The target was a bacterial HTH HARE-type domain-containing protein.

Target sequence: MSARDDLVTAARSLRDQGMTAFSLADLLATARRYGSTFPDPELKKALEAVIASPDDAAQDHDVFVEVRKGWYRLRR

Starting minibinder sequence: MNSLSSEERRKKHPRIEIIATIESIEMLLKDLKKAIEEGDFDDAEEIIDLLEQYDPVLARRYRELLRELRQ

Co-folded model of the target and the binder:
Amino acid sequence: MSARDDLVTAARSLRDQGMTAFSLADLLATARRYGSTFPDPELKKALEAVIASPDDAAQDHDVFVEVRKGWYRLRR
Amino acid sequence: MNSLSSEERRKKHPRIEIIATIESIEMLLKDLKKAIEEGDFDDAEEIIDLLEQYDPVLARRYRELLRELRQ
């Protein structure tokens, strides 16, 4: 399982709990609760790699939207 | 068990997520203070909306104060 996959699983769980956006702290805690073995820096780096950029057209790997600094949601 | 299952009651506020909630509220309150100091009231509204996910009572209080400030 990749760090990206662990973040998506965490985000889906948070969304299923009724959250529309999540802090980095929520994502990291939830990923670890659900069994991620990646260190926090690796999860953070993976998140940064899959955030939609304002300079980019929509890309296949864009999984998260940063709604404000430090706060994220799933794009889908 | 009692009238609600223990599992149902505990799923809303597991210990590890409680700590992350506290950290999230702290970040939001810090950001809200900065938004108010800068007069960025649209950002303050967004921050209060996020705060509501964690503490609806506190969010309601700040929303009312912000409405008064904007008028």

All structures and outcomes described here came from computational predictions assessed at the binding interface, not from measurements.

With L28G, affinity for the target was predicted to stay put. The binder's Leu28, in helix 1, had rested against target Trp71, which glycine only grazed. Binder Ser24 also lost its packing on that ring, but binder Met27 settled against target Ser23, Gly70 and Trp71, which may have compensated. The starting design remained the template, the sequence on which the next candidate was built.

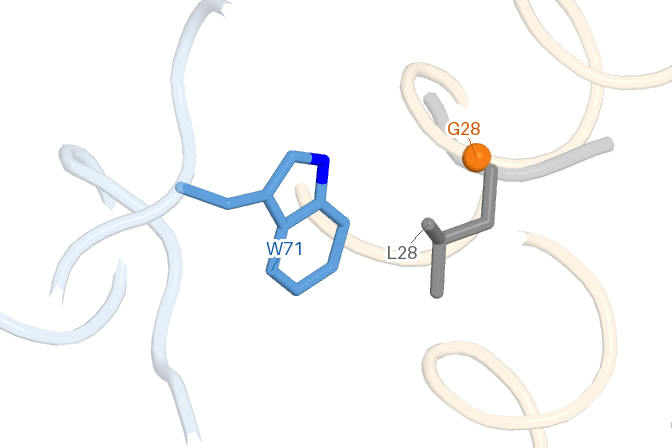
L28G beside target Trp71, with the old side chain in gray, the new residue in orange and the target in blue. Here and below, any dashes link polar atoms that lie close in one sampled model; a bond that most other predictions lack is treated as absent in the text.

The Y54W candidate was predicted to bind more loosely and was set aside. In helix 2, binder Tyr54 had packed against target Met19, Asp26 and Trp71 while hydrogen bonding to Asp26. Tryptophan, bulkier and without a hydroxyl, lost that bond and the Trp71 contact. A new hydrogen bond from binder Ser24 to target Asp26, and packing of binder Met27 on Trp71, apparently did not make up the difference.

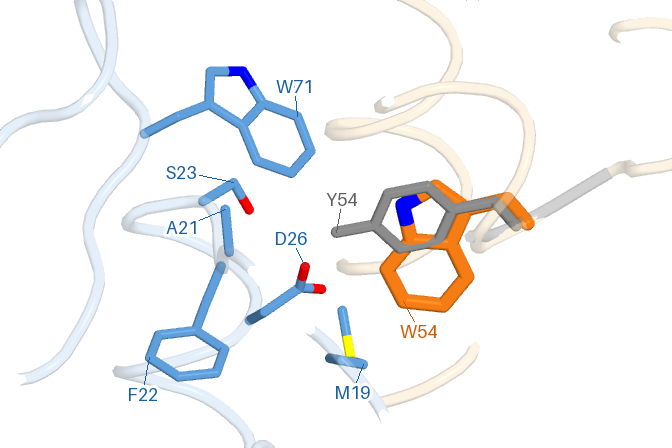
Y54W among target Met19, Ala21, Phe22, Ser23, Asp26 and Trp71.

R10E was computed to be affinity-enhancing. Neither arginine nor glutamate at this helix 1 position held a steady target contact, although binder Met27 gained packing against target Trp71. An acidic side chain may better suit a target surface bearing several arginines, but no direct contact in this candidate established that. R10E entered the template.

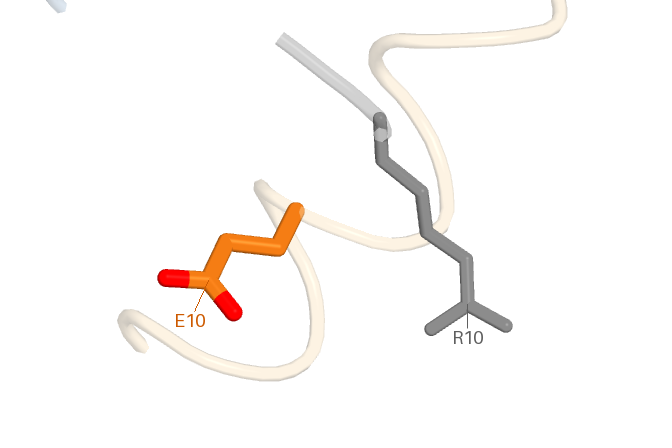
R10E, with the old binder laid onto the new pose and no target residue near enough to draw.

I47V, within helix 2 of the binder, favored binding in the prediction and was carried forward. Ile47 had leaned on target Arg68, whereas valine, shorter by one carbon, scarcely reached it. The smaller side chain may have left the arginine more room among the binder's acidic residues, though the contacts alone did not explain the gain.

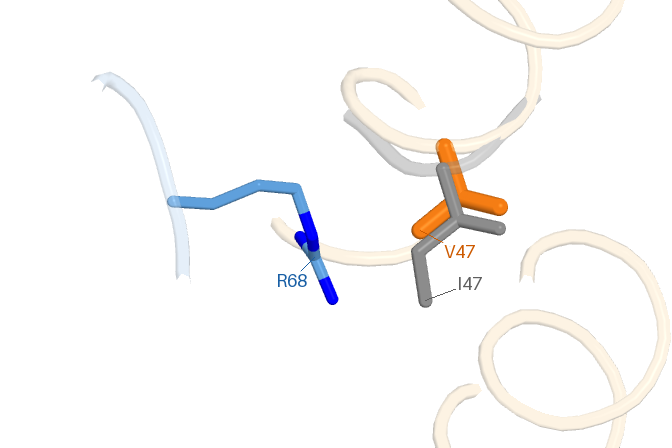
I47V next to target Arg68.

Judged against the template, P14L+E23I conferred improved predicted binding. In helix 1, binder Glu23 had only brushed target Ala25, while isoleucine packed against it, a sensible nonpolar partner for a methyl group. Binder position 14 had no stable contact before or after, though replacing proline can make a helix more regular. Neither substitution was tried alone, so the credit could not be divided, and both joined the template.

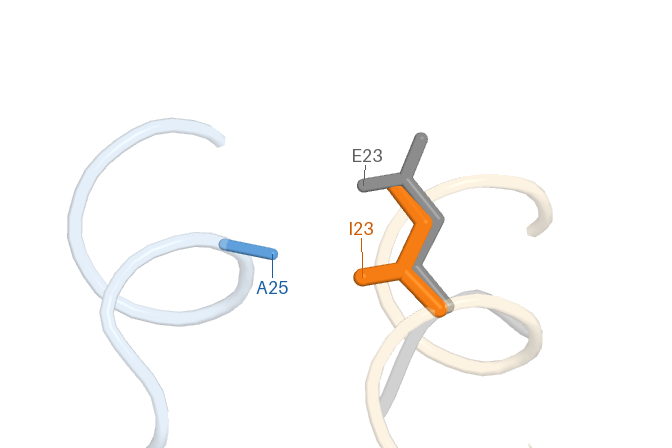
E23I next to target Ala25.

S24E, when placed in the template, shifted predicted binding sharply for the worse. Binder Ser24, in helix 1, had hydrogen bonded to target Ser23 and fitted against target Trp71. With glutamate, the binder could no longer be placed on the target with confidence. A long, charged side chain probably did not fit this snug site, and nearby target Asp26 may have repelled it. Serine was kept.

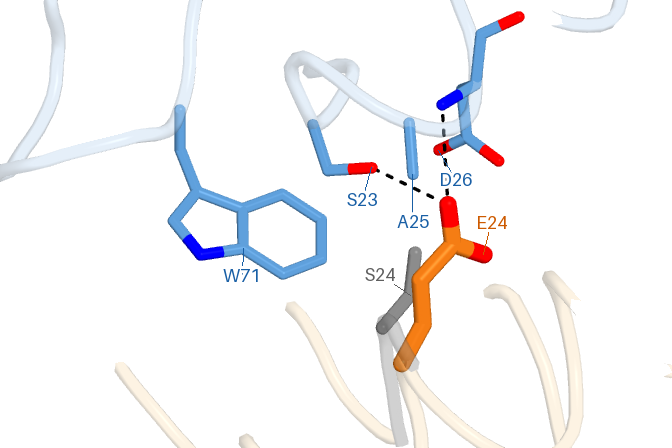
S24E among target Ser23, Ala25, Asp26 and Trp71.

With E17M, affinity was expected to remain about the same. Binder Glu17, in helix 1, had both packed against target Arg33 and formed a salt bridge with it. Methionine gave up the charge pairing but lay against target Ala29 and Arg33, and binder Ser24 gained a hydrogen bond to target Asp26. The exchange seemed roughly even, and the template kept Glu17.

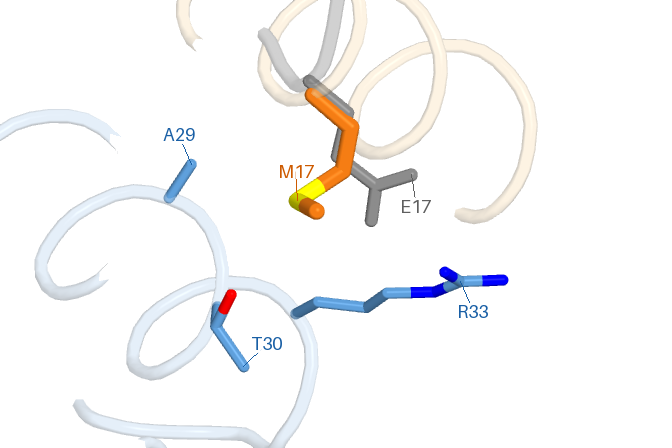
E17M near target Ala29, Thr30 and Arg33.

The F41Y candidate was modelled as binding much like the template. Neither aromatic residue at this position in binder helix 2 engaged the target consistently, so the added hydroxyl presumably had no partner across the interface. The substitution was not retained.

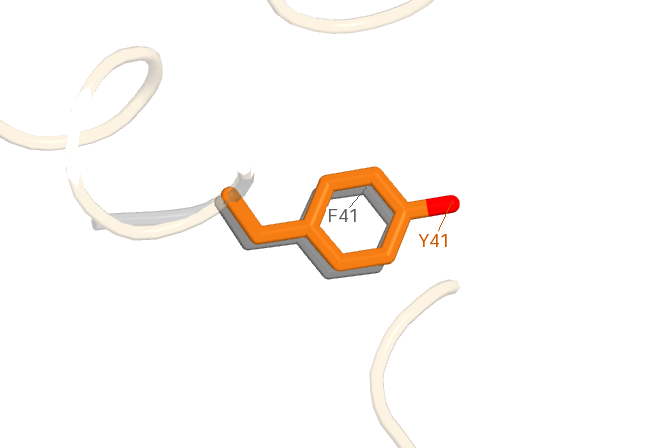
F41Y, with no target residue close enough to be shown.

M27R+I36V, both in helix 1, was predicted to be affinity-reducing. Binder Met27 had lain against target Trp71, but arginine lost that packing and merely skimmed target Gly70. Binder position 36 made no lasting target contact with either side chain. Losing methionine's nonpolar contact with the ring was the likelier cause, although an effect of Val36 on the fold could not be excluded. Both were discarded.

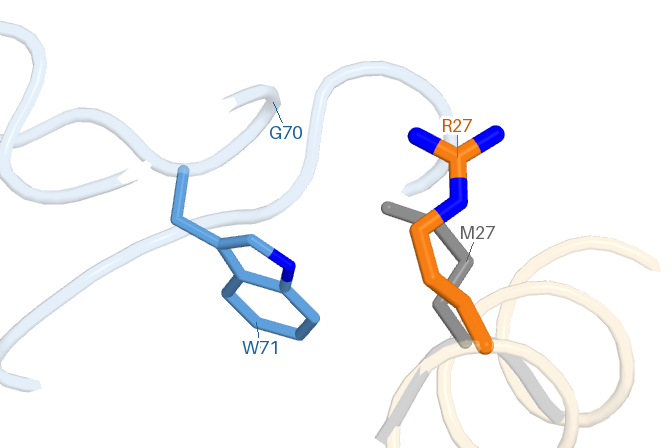
M27R beside target Gly70 and Trp71.

R67E, within helix 3 of the binder, had a neutral influence on computed binding. The position lacked a steady target partner with either charge. Unlike the same exchange at binder position 10, it brought no gain, suggesting that the location of a charge mattered more than simply making the binder more acidic. The template was unchanged.

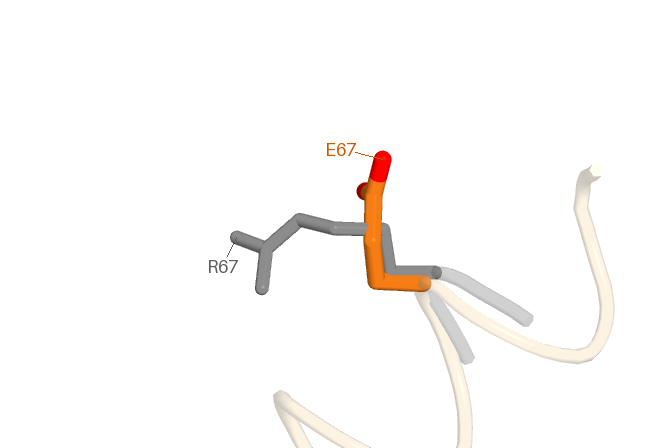
R67E, with no target residue within drawing range.

Compared with the template, I16E+E17M conferred no clear change in predicted binding. In helix 1, binder position 16 traded packing on target Ala29 for a salt bridge with target Arg32, while position 17 traded its salt bridge and packing with target Arg33 for contact with Ala29. Binder Ser24 also hydrogen bonded to target Asp26. The neighbors had in effect swapped charged and nonpolar roles, perhaps explaining the balance, and the pair was not adopted.

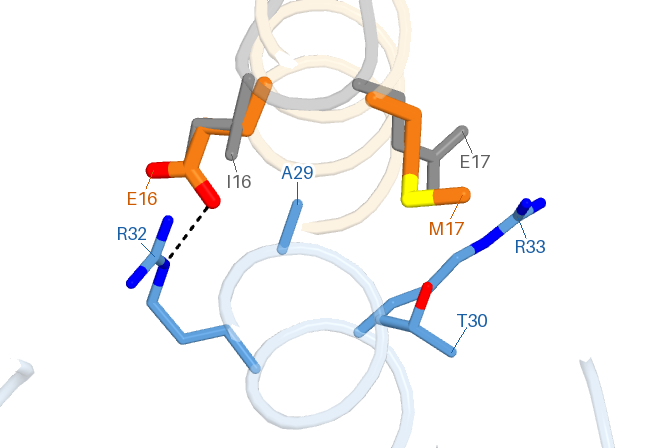
I16E+E17M facing target Ala29, Thr30, Arg32 and Arg33.

I16E, placed alone in the template, left modelled binding where it was. The binder's new glutamate again paired with target Arg32 at the cost of packing against target Ala29. Salt bridges near solvent often yield little, because both charges already interact well with water, and that may have applied here. Ile16 stayed.

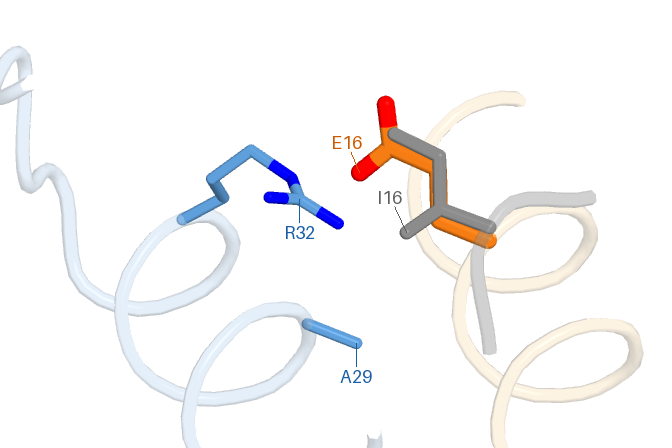
I16E near target Ala29 and Arg32.

In the case of K12E, affinity was predicted to hold steady. Although close in sequence to binder Glu10, this helix 1 position had no persistent target contact as either lysine or glutamate. The reversed charge apparently found nothing to pair with, and it was not carried forward.

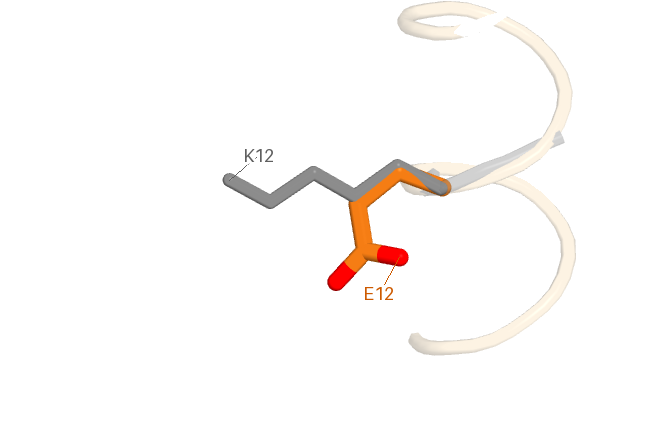
K12E, with no target residue near enough to appear.

The E17M+F41Y candidate was expected to bind about as tightly as the template. Binder Met17 touched target Ala29 in place of glutamate's packing and salt bridge with target Arg33, and the hydrogen bond between binder Ser24 and target Asp26 reappeared. Binder Tyr41 still had no regular partner. Substitutions that were neutral separately were also neutral together, and the template stood.

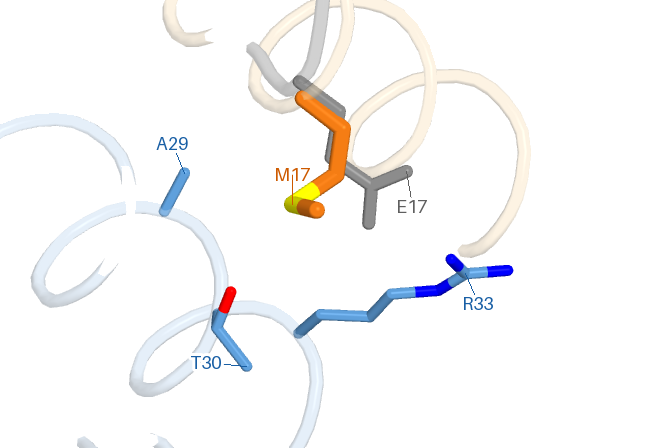
E17M alongside target Ala29, Thr30 and Arg33.

M27N came out of the prediction as affinity-reducing. Asparagine, short and polar, failed to maintain the contact that binder Met27 had made with target Trp71, and binder Tyr54 also lost its packing against target Asp26. Together with the earlier candidate carrying arginine here, this suggested that the site preferred a flexible nonpolar side chain able to reach the ring. Met27 was retained.

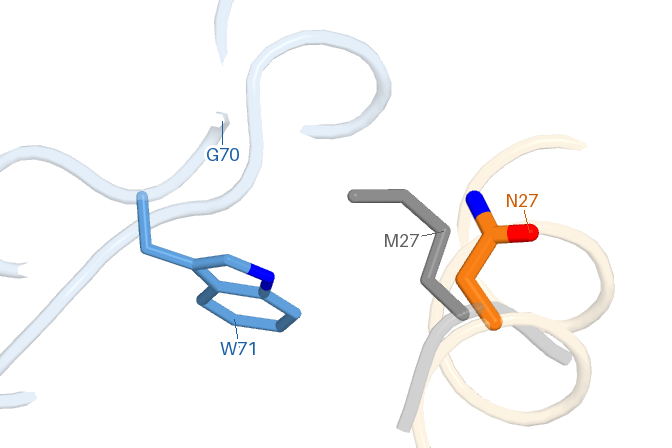
M27N beside target Gly70 and Trp71.

Y62K, within helix 3 of the binder, disfavored predicted binding and was dropped. Neither residue contacted the target steadily, so the interface contacts offered no explanation. One possibility was that the tyrosine ring helped hold the binder's helices in position, a role that a flexible, charged lysine would fill poorly.

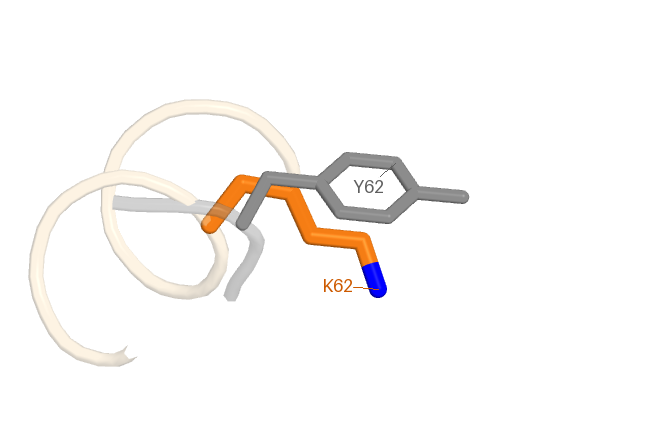
Y62K, with no target residue close enough to draw.

Judged against the template, I16M+L50Q conferred greatly diminished predicted binding. In helix 2, binder Leu50 had packed against target Arg68 and Trp71. Glutamine kept the Arg68 contact and added a hydrogen bond to it, but lost Trp71. Meanwhile, binder position 16 moved its packing from target Ala29 to Arg32, and binder Ser24 hydrogen bonded to target Asp26. Because position 16 had tolerated glutamate, the loss of leucine against the ring seemed the more probable cause, though L50Q was never tried alone. Neither substitution was kept.

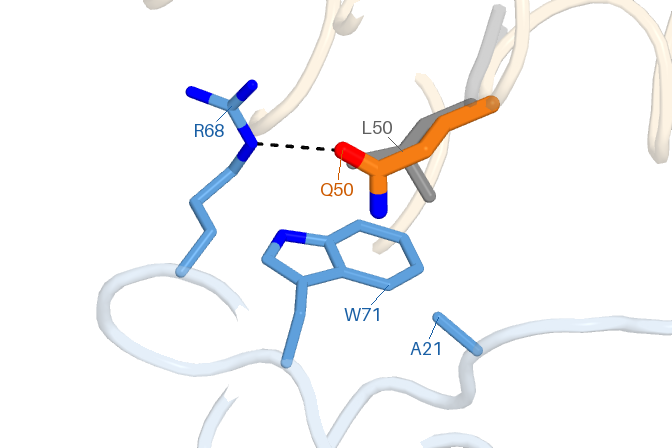
L50Q among target Ala21, Arg68 and Trp71.

I16W, when introduced into the template, left computed binding essentially unchanged. The binder's tryptophan lay against target Arg32, replacing isoleucine's contact with target Ala29. An aromatic ring can sit favorably beside arginine, but here it seemed only to replace one modest contact with another, and it was not adopted.

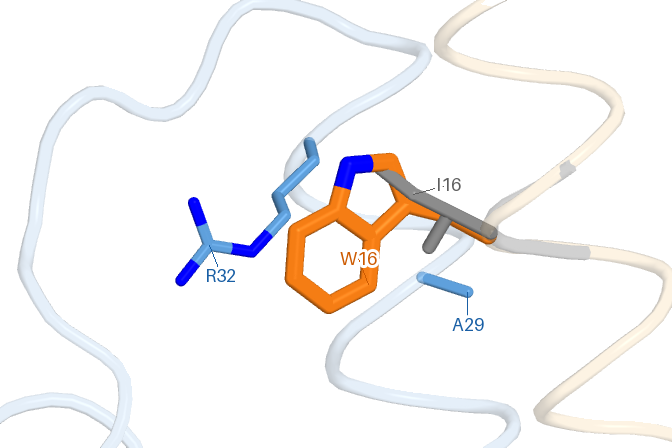
I16W near target Ala29 and Arg32.

The best design overall carried R10E+P14L+E23I+I47V. It was predicted to bind far better than the starting design, and its interface was modelled with confidence.

Final sequence: MNSLSSEEREKKHLRIEIIATIISIEMLLKDLKKAIEEGDFDDAEEVIDLLEQYDPVLARRYRELLRELRQ

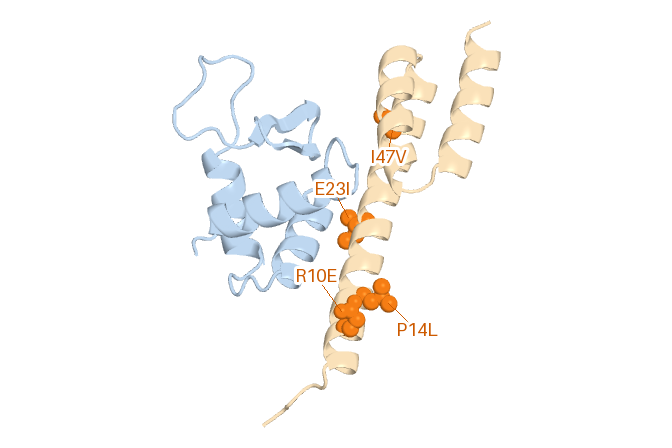
The whole final complex, with the target in pale blue, the binder in pale orange and the side chains that differ from the start as orange spheres.

The predictions favored a binder that surrounded target Trp71, using Ser24, Met27 and Leu28 from helix 1 and Leu50 and Tyr54 from helix 2. The preferred binder side chains were a small hydrogen-bonding one at 24, facing target Ser23, a flexible nonpolar one at 27 and probably a nonpolar one at 50. Tyrosine suited binder position 54, where it combined packing with a hydrogen bond to target Asp26. Binder Leu28 was dispensable in the starting design. Binder Gln53, never varied, packed against target Met19 and hydrogen bonded to target Thr20 and the backbone of Thr20 and Ala21.

Around that center, the favored design set acidic residues against the target's arginines. Binder Asp31, Asp43 and Glu46 formed salt bridges with target Arg68, with valine preferred over isoleucine at binder position 47. Binder Glu17 paired with target Arg33, as did Glu10 in the final complex, although that contact had not been steady when Glu10 was introduced. Binder Ala20 and Ile23 provided nonpolar cover for target Ala25, and binder His13 lay against target Arg32 and Arg33. Binder positions 16 and 17 accepted quite different side chains without a predicted gain.

The predictions argued against glutamate at binder position 24, tryptophan at 54, polar replacements at 27 and probably 50, and lysine in place of Tyr62, even though that residue had no steady target contact. They favored preserving the close packing around target Trp71 over adding hydrogen bonds at its expense.